Designing a minibinder for a PolC-type DNA polymerase III

The target is a PolC-type DNA polymerase III from Bacteroidota, possibly a single domain of it: MGNFAAIDFETATAYHPCSVGIVTVENGIIVDEFVTLIKPPNNTYSPFTIAVHGIRPDQTINAKSFLEVFPEIQKRLKNRIVVAHNESFDRNVLIKSMALYGLDYESLNINSRWECTVKIYRAKGIKPTKLSDCCREMKIDLNHHEALSDARACAKLFLKK

The starting binder has 76 residues: MSEKTKEKVMEKVLKETDDELDQDELKDAIREIIGAPEKADLFVQVADDDDEVGAYLFVEGNKEAIEELIENLKKQ

The site offers a nonpolar patch formed by target A14, Y15, F89 and V93, bordered by K96. The binder's first strand lays F43 on this patch and pairs D41 with the lysine. Binder Q45, A47 and Y56 gather around target F48, while the binder's second helix meets target S88, R91 and N92.

All structures and effects on binding here are computed estimates, untested by experiment. Each trial mutates the running best, which at first is the starting binder.

Q: Where do the predictions put D41W with D50Q: stronger binder, weaker binder, or no change?

A: Much weaker binder. Binder D41 forms a salt bridge with target K96, while D50, in a loop, has no lasting contact. The variant finds no reliable placement. Tryptophan cannot supply the negative charge, a plausible cause, though this trial does not separate the mutations.

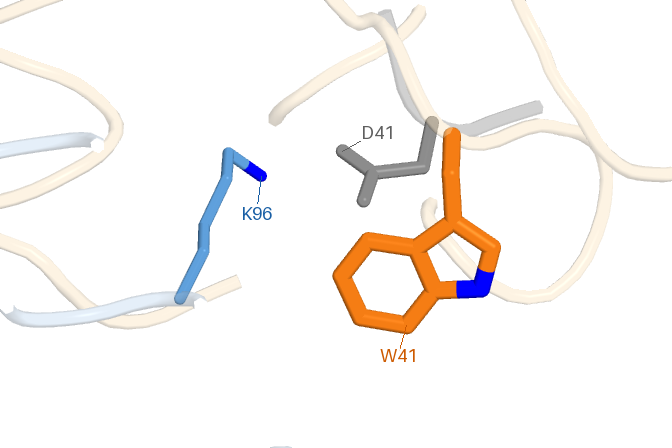
D41W near target K96, with the variant laid onto the earlier pose and the old side chain gray, the new one orange and target residues blue. Here and below, any dashes link polar atoms that lie close in one sampled model; only those that persist from model to model count as bonds in the text.

Q: Should we expect E16D with F43L to boost binding?

A: No, expect a decline. E16, in the binder's first helix, hydrogen bonds to target N86, and binder F43 covers the nonpolar patch. Both replacements are smaller and may fall short of their partners, but the variant's position is too uncertain to tell.

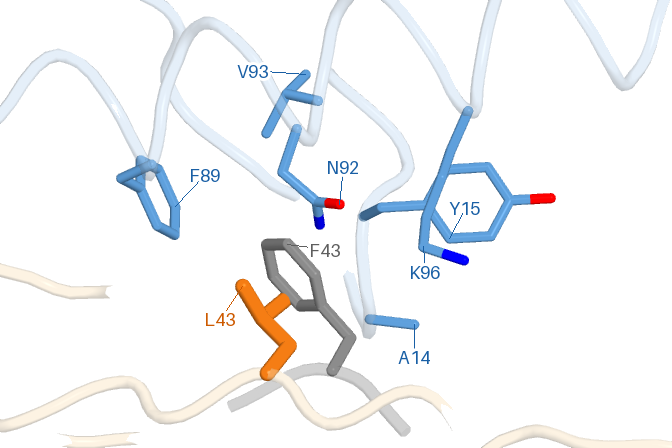
F43L beside target A14, Y15, F89, V93 and K96.

Q: For the L42D variant, which way does predicted binding move?

A: Sharply downward. L42, in the binder's first strand, only grazes target K96, so its contacts hardly explain why the variant has no dependable pose. Aspartate is a poor strand former and may unsettle the segment carrying binder D41 and F43.

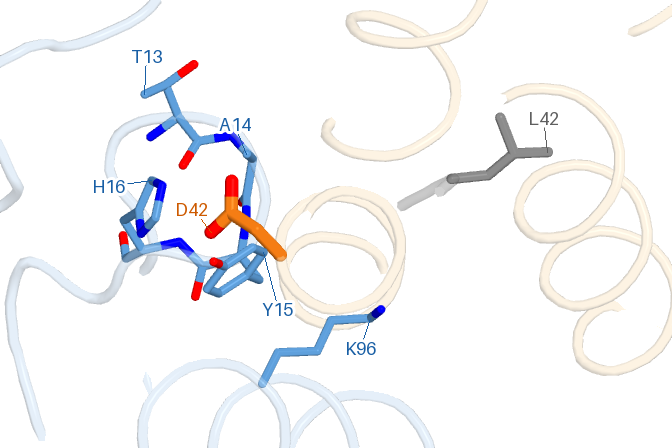
L42D laid onto the earlier pose, near target T13, A14, Y15, H16 and K96.

Q: With Q45F and F58Q, is the modeled binder stronger or weaker?

A: Weaker. Binder Q45 hydrogen bonds to target T11 and leans on F48, while F58, on the binder's second strand, rests against target A14. No clear binding arrangement emerges afterward. Phenylalanine cannot make that hydrogen bond, and glutamine offers less nonpolar surface, so either could contribute.

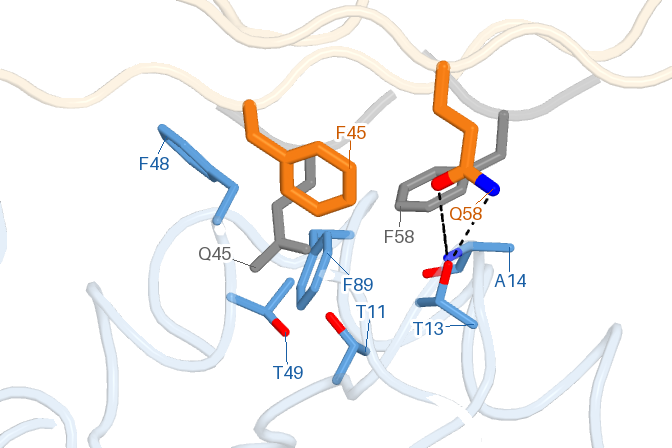
Q45F and F58Q among target T11, A14, F48 and F89.

Q: How does F43I with F58W sort by predicted binding: stronger, weaker, or no change?

A: Essentially no change. Binder I43 keeps target A14 and Y15 but no longer reaches F89, V93 or K96, and binder W58 still touches target A14. Elsewhere, binder E16 loses its hydrogen bond and D24 gains one to target S88. The shifts may offset each other, and the starting binder remains the running best.

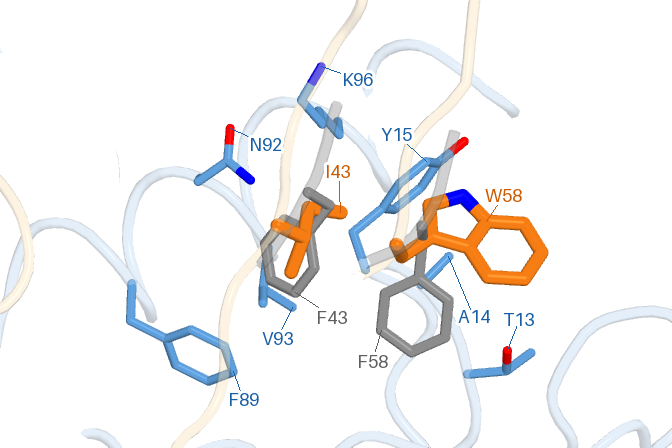
F43I and F58W facing target A14, Y15, F89, V93 and K96.

Q: Should we expect a boost from Q23W with Q45N?

A: Yes, a boost is predicted. In the binder's second helix, W23 lies against target S88 and F89 as the glutamine does, adds N92, and moves its backbone hydrogen bond from target S88 to N86. The shorter binder N45 keeps the bond to target T11 but here leaves F48. A broad ring and a compact amide plausibly suit these spots, though neither can be credited alone. Both mutations enter the running best.

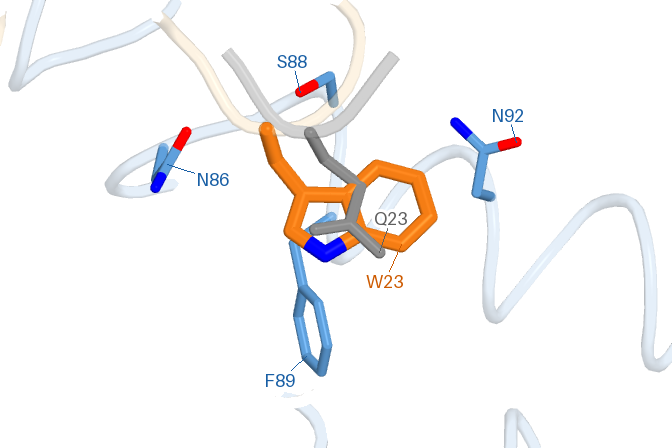
Q23W against target N86, S88, F89 and N92.

Q: In which direction, if any, does W23L with Y56E move computed binding?

A: Neither direction. Binder L23 retains only target F89. On the binder's second strand, E56 touches target F48 as the tyrosine does and adds a hydrogen bond to target S46. That bond may compensate for the lost packing, or the tryptophan may be dispensable. Neither mutation is kept.

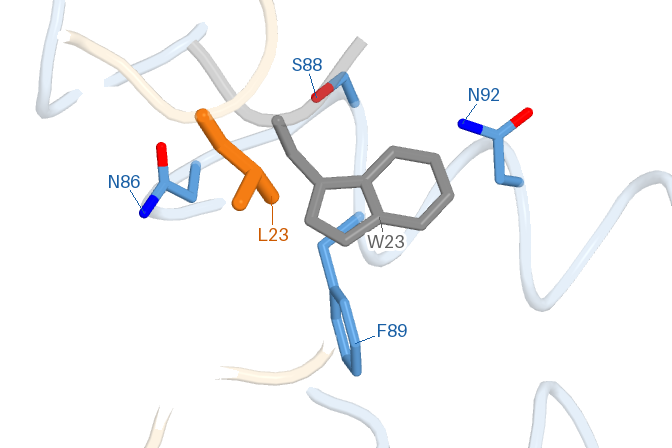
W23L beside target N86, S88, F89 and N92.

Q: If L21E is made, would you predict a stronger or weaker binder?

A: Far weaker. L21 sits in a binder loop and just brushes target R122, yet the variant cannot be placed with confidence. The contacts leave this unexplained. Perhaps the leucine supports the loop in a way a charged side chain cannot.

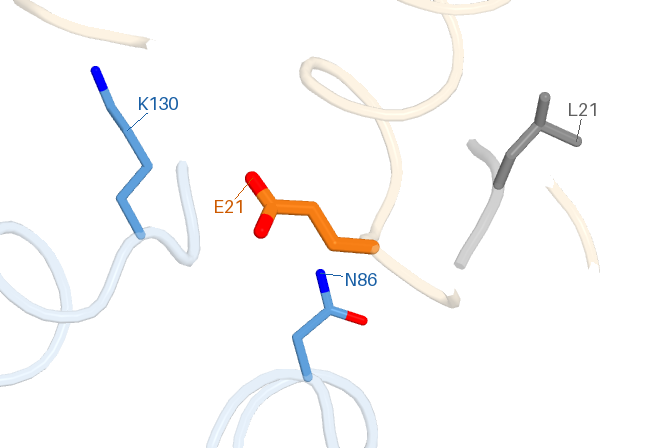
L21E laid onto the earlier pose, with target N86 and K130.

Q: Which bin takes W23Q with N45M: stronger, weaker, or unchanged in predicted binding?

A: Weaker. Binder Q23 keeps target S88 and N92 but loses F89 and the backbone bond to N86. Binder M45 exchanges the hydrogen bond to target T11 for packing against F48 and T49. Binder E16 and D19 also lose their bonds to target N86 and T129, so the new packing seems a poor trade.

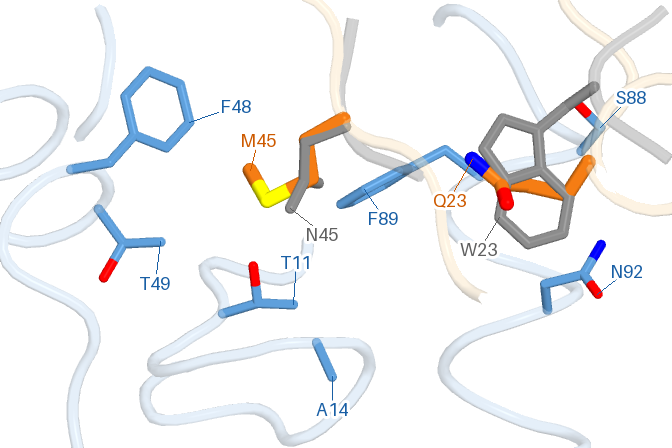
W23Q and N45M near target T11, F48, T49, S88 and F89, with the old binder laid onto the new pose.

Q: Is F43Y likely to boost binding?

A: No, a decline is predicted. Binder Y43 still meets target A14, Y15 and K96 but gives up F89 and V93, and binder D24 loses its hydrogen bond to target N92. The only addition is a hydroxyl, which probably fits this nonpolar patch badly and displaces the ring.

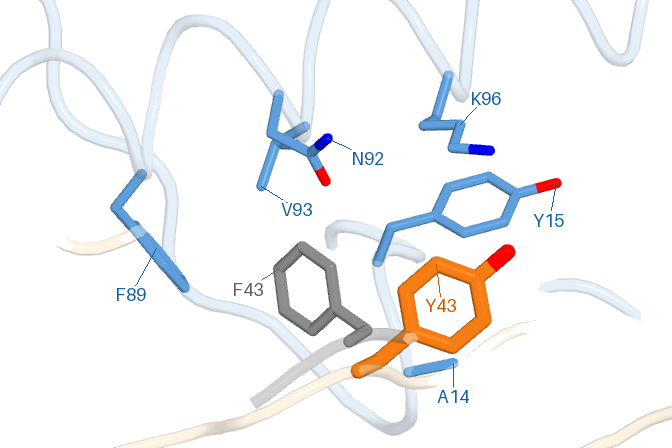
F43Y among target A14, Y15, F89, V93 and K96.

Q: For D41A with Y56H, what is the direction of the modeled change in binding?

A: Steeply downward. Alanine removes the charge that pairs with target K96, and histidine replaces the ring resting on target F48 with a smaller, more polar one. No trustworthy pose results. The lost salt bridge is again a suspect, again alongside a second mutation.

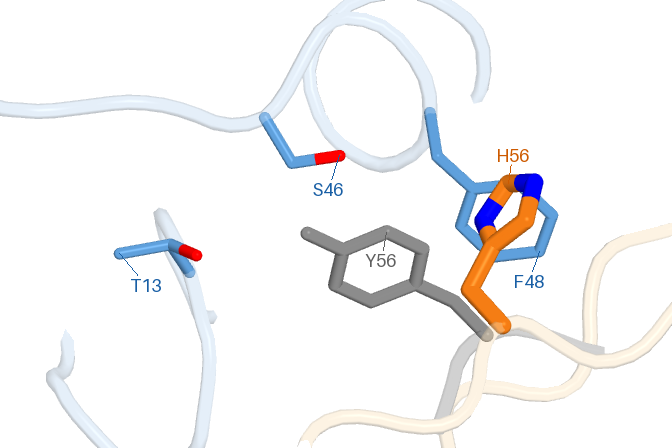
Y56H laid onto the earlier pose, beside target T13, S46 and F48.

Q: Would you call the binder with A47V and D49Q stronger or weaker?

A: Neither, as predicted binding is comparable. In the binder's first strand, V47 settles against target F48 and V52, which alanine only skims. Binder Q49 hydrogen bonds to the backbone of target A51, where aspartate has no regular partner. Added contacts need not bring a gain, and the running best stands.

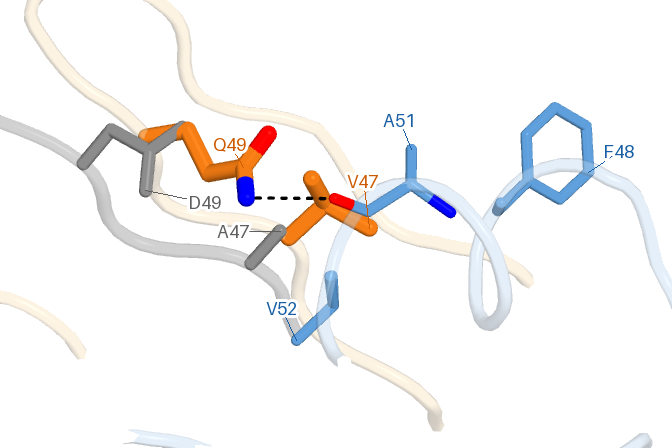
A47V and D49Q next to target F48, A51 and V52.

Q: How would you sort D41L: stronger binder, weaker binder, or no change?

A: A much weaker binder is predicted. Leucine cannot form the salt bridge with target K96, and the variant has no settled position. This time the mutation stands alone. Together with the tryptophan and alanine variants, it suggests that the charge pair anchors the strand.

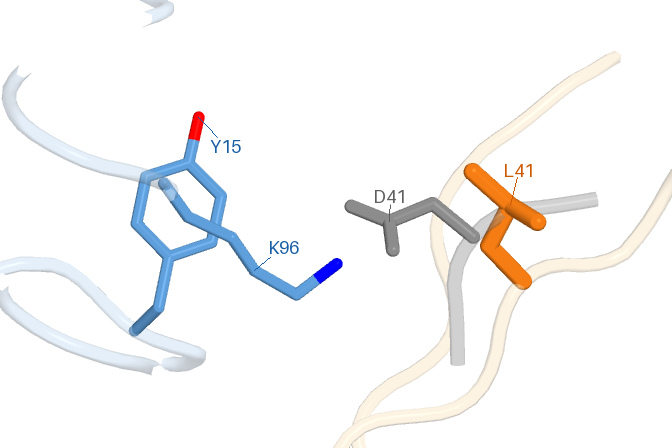
D41L beside target Y15 and K96.

Q: Should we expect D48N with Y56L to strengthen binding?

A: Yes, a gain is expected. Binder D48, in the first strand, forms a salt bridge with target K130, whereas N48 scarcely reaches it. Binder L56 takes over the tyrosine's contact with target F48. Binder D19 picks up target P128, and binder D24 loses its bond to target N92. These contacts do not readily explain the gain, though leucine may fit the ring more comfortably. Both mutations are carried forward.

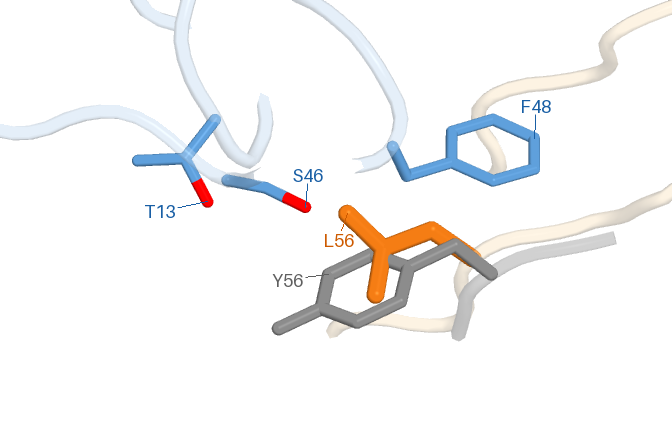
Y56L near target T13, S46 and F48.

Q: Which way does A40I with N45M send predicted binding?

A: Far downward. Binder position 40, in a loop, has no stable target contact before or after. In the running best, binder N45 hydrogen bonds to target T11 and the A14 backbone and touches F48. Methionine lies against target F48, T49 and V52 without those bonds. Both methionine trials suggest a need for an amide here, although the isoleucine could also disturb the binder's fold.

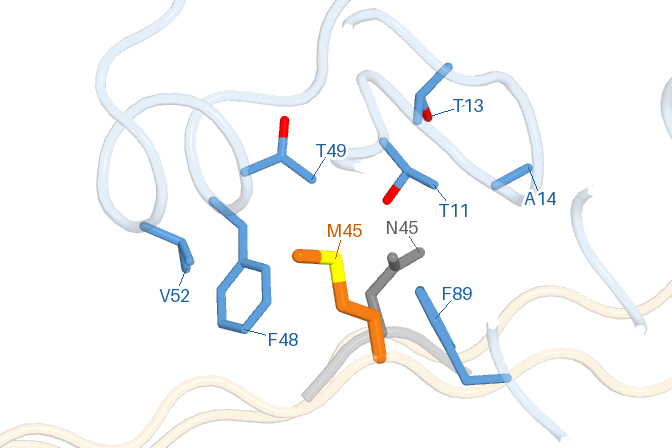
N45M among target T11, A14, F48, T49 and V52.

Q: If F58N is made, is the computed result a stronger or weaker binder?

A: Stronger. Binder N58 preserves the packing against target A14 and adds a hydrogen bond to its backbone, while binder D49 gains a bond to target H145. Contacts with target P128 and N92 drop away from binder D19 and F43. The short amide seems well placed to reach the backbone, and the earlier glutamine is no clean comparison because it comes with Q45F. F58N joins the running best.

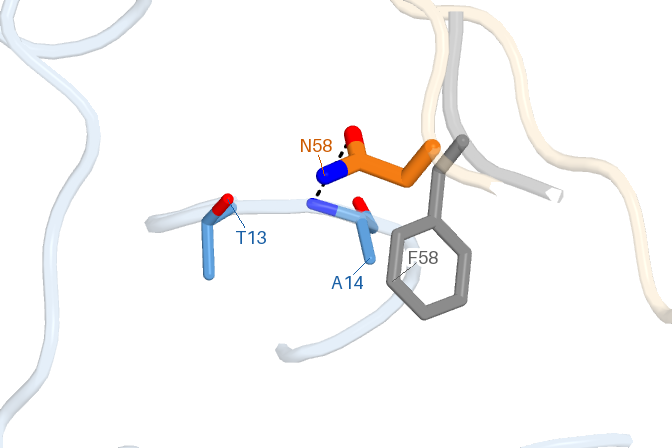
F58N beside target T13 and A14.

Q: Does D19Y with W23Y belong under stronger, weaker, or no change?

A: No appreciable change is predicted. In a binder loop, Y19 trades hydrogen bonds to target R122 and T129 for packing against N86, V118, T129 and K130. Binder Y23 covers the same residues as tryptophan and adds backbone bonds to target N86 and S88, but binder D49 loses target H145. Gains and losses appear to balance, and neither mutation is kept.

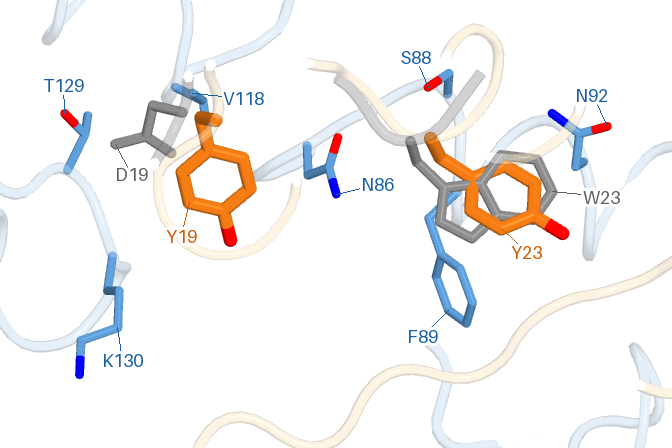
D19Y and W23Y with target N86, S88, F89, V118, T129 and K130.

Q: Should A55G with L56F be expected to boost binding?

A: No, expect a large decline. Binder position 55 hardly meets target F48 as either residue. Binder F56 extends beyond target F48 to T13, S46 and T49, so lack of contact there is no explanation. Glycine may loosen the second strand, or the rigid ring may crowd the interface.

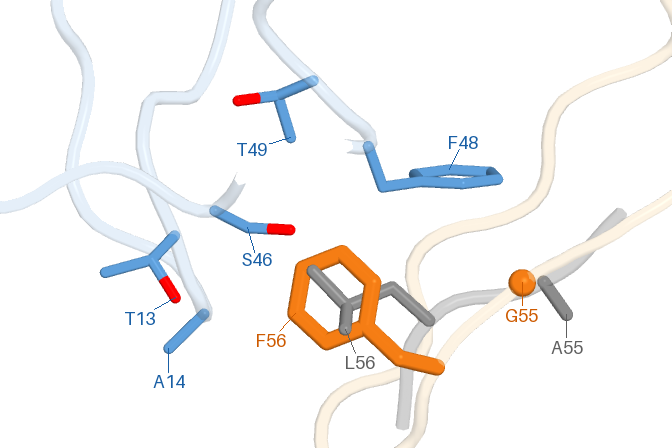
A55G and L56F near target T13, S46, F48 and T49.

Q: For K12E, what is the direction of any predicted change in binding?

A: There is no clear shift. Neither lysine nor glutamate at this position in the binder's first helix holds a contact with the target, which probably explains why reversing the charge matters little. The running best keeps K12.

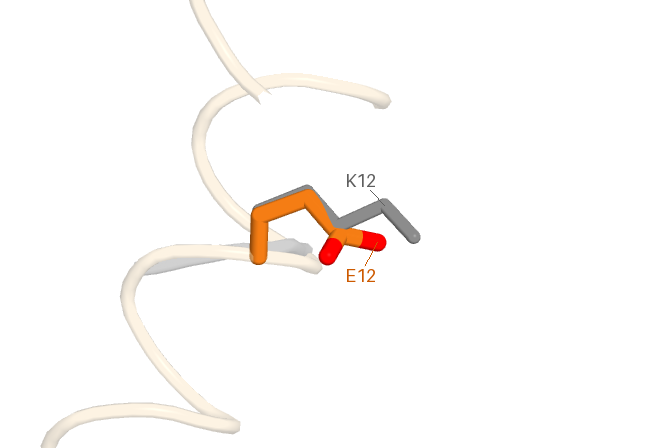
K12E, with no target residue close enough to be drawn.

The overall best carries Q23W, Q45N, D48N, Y56L and F58N. Its interface is modeled with confidence, and it is predicted to bind far better than the starting binder.

Its sequence is: MSEKTKEKVMEKVLKETDDELDWDELKDAIREIIGAPEKADLFVNVANDDDEVGALLNVEGNKEAIEELIENLKKQ

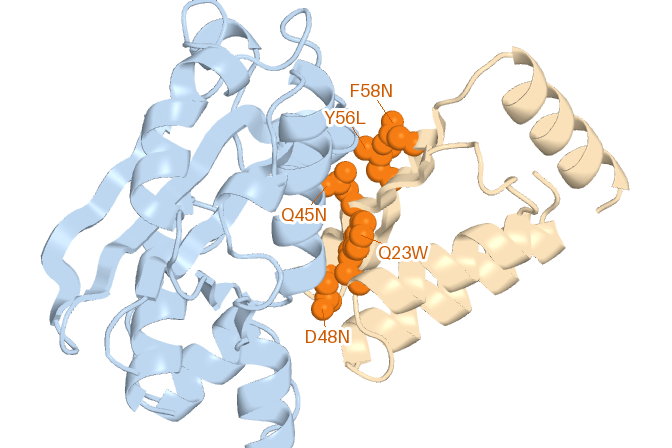
The whole final complex, with the target pale blue, the binder pale orange and side chains that differ from the start as orange spheres.

What does this target want from a binder? The predictions favor aspartate at binder position 41 to pair with target K96, and phenylalanine at binder position 43 to cover target A14, Y15, F89 and V93. They favor short amides at binder positions 45 and 58, aimed at target T11 and the A14 backbone, with only the gain at 58 shown in isolation.

Paired mutations point to a broad ring at binder position 23 over target S88, F89 and N92, though leucine is tolerated in one pairing. They also favor binder L56 against target F48, together with binder N48. Around these, binder E16, D19, D22, D24 and D49 make polar contacts with target N86, T129, K119, R91 and H145, respectively.

The predictions argue against removing the charge at binder position 41, adding a hydroxyl at 43, or putting acids in place of L21 and L42. With less certainty about the cause, they also disfavor methionine at 45 and glycine at 55 combined with phenylalanine at 56. Overall, they favor well-placed polar groups around a nonpolar center over simply adding contact.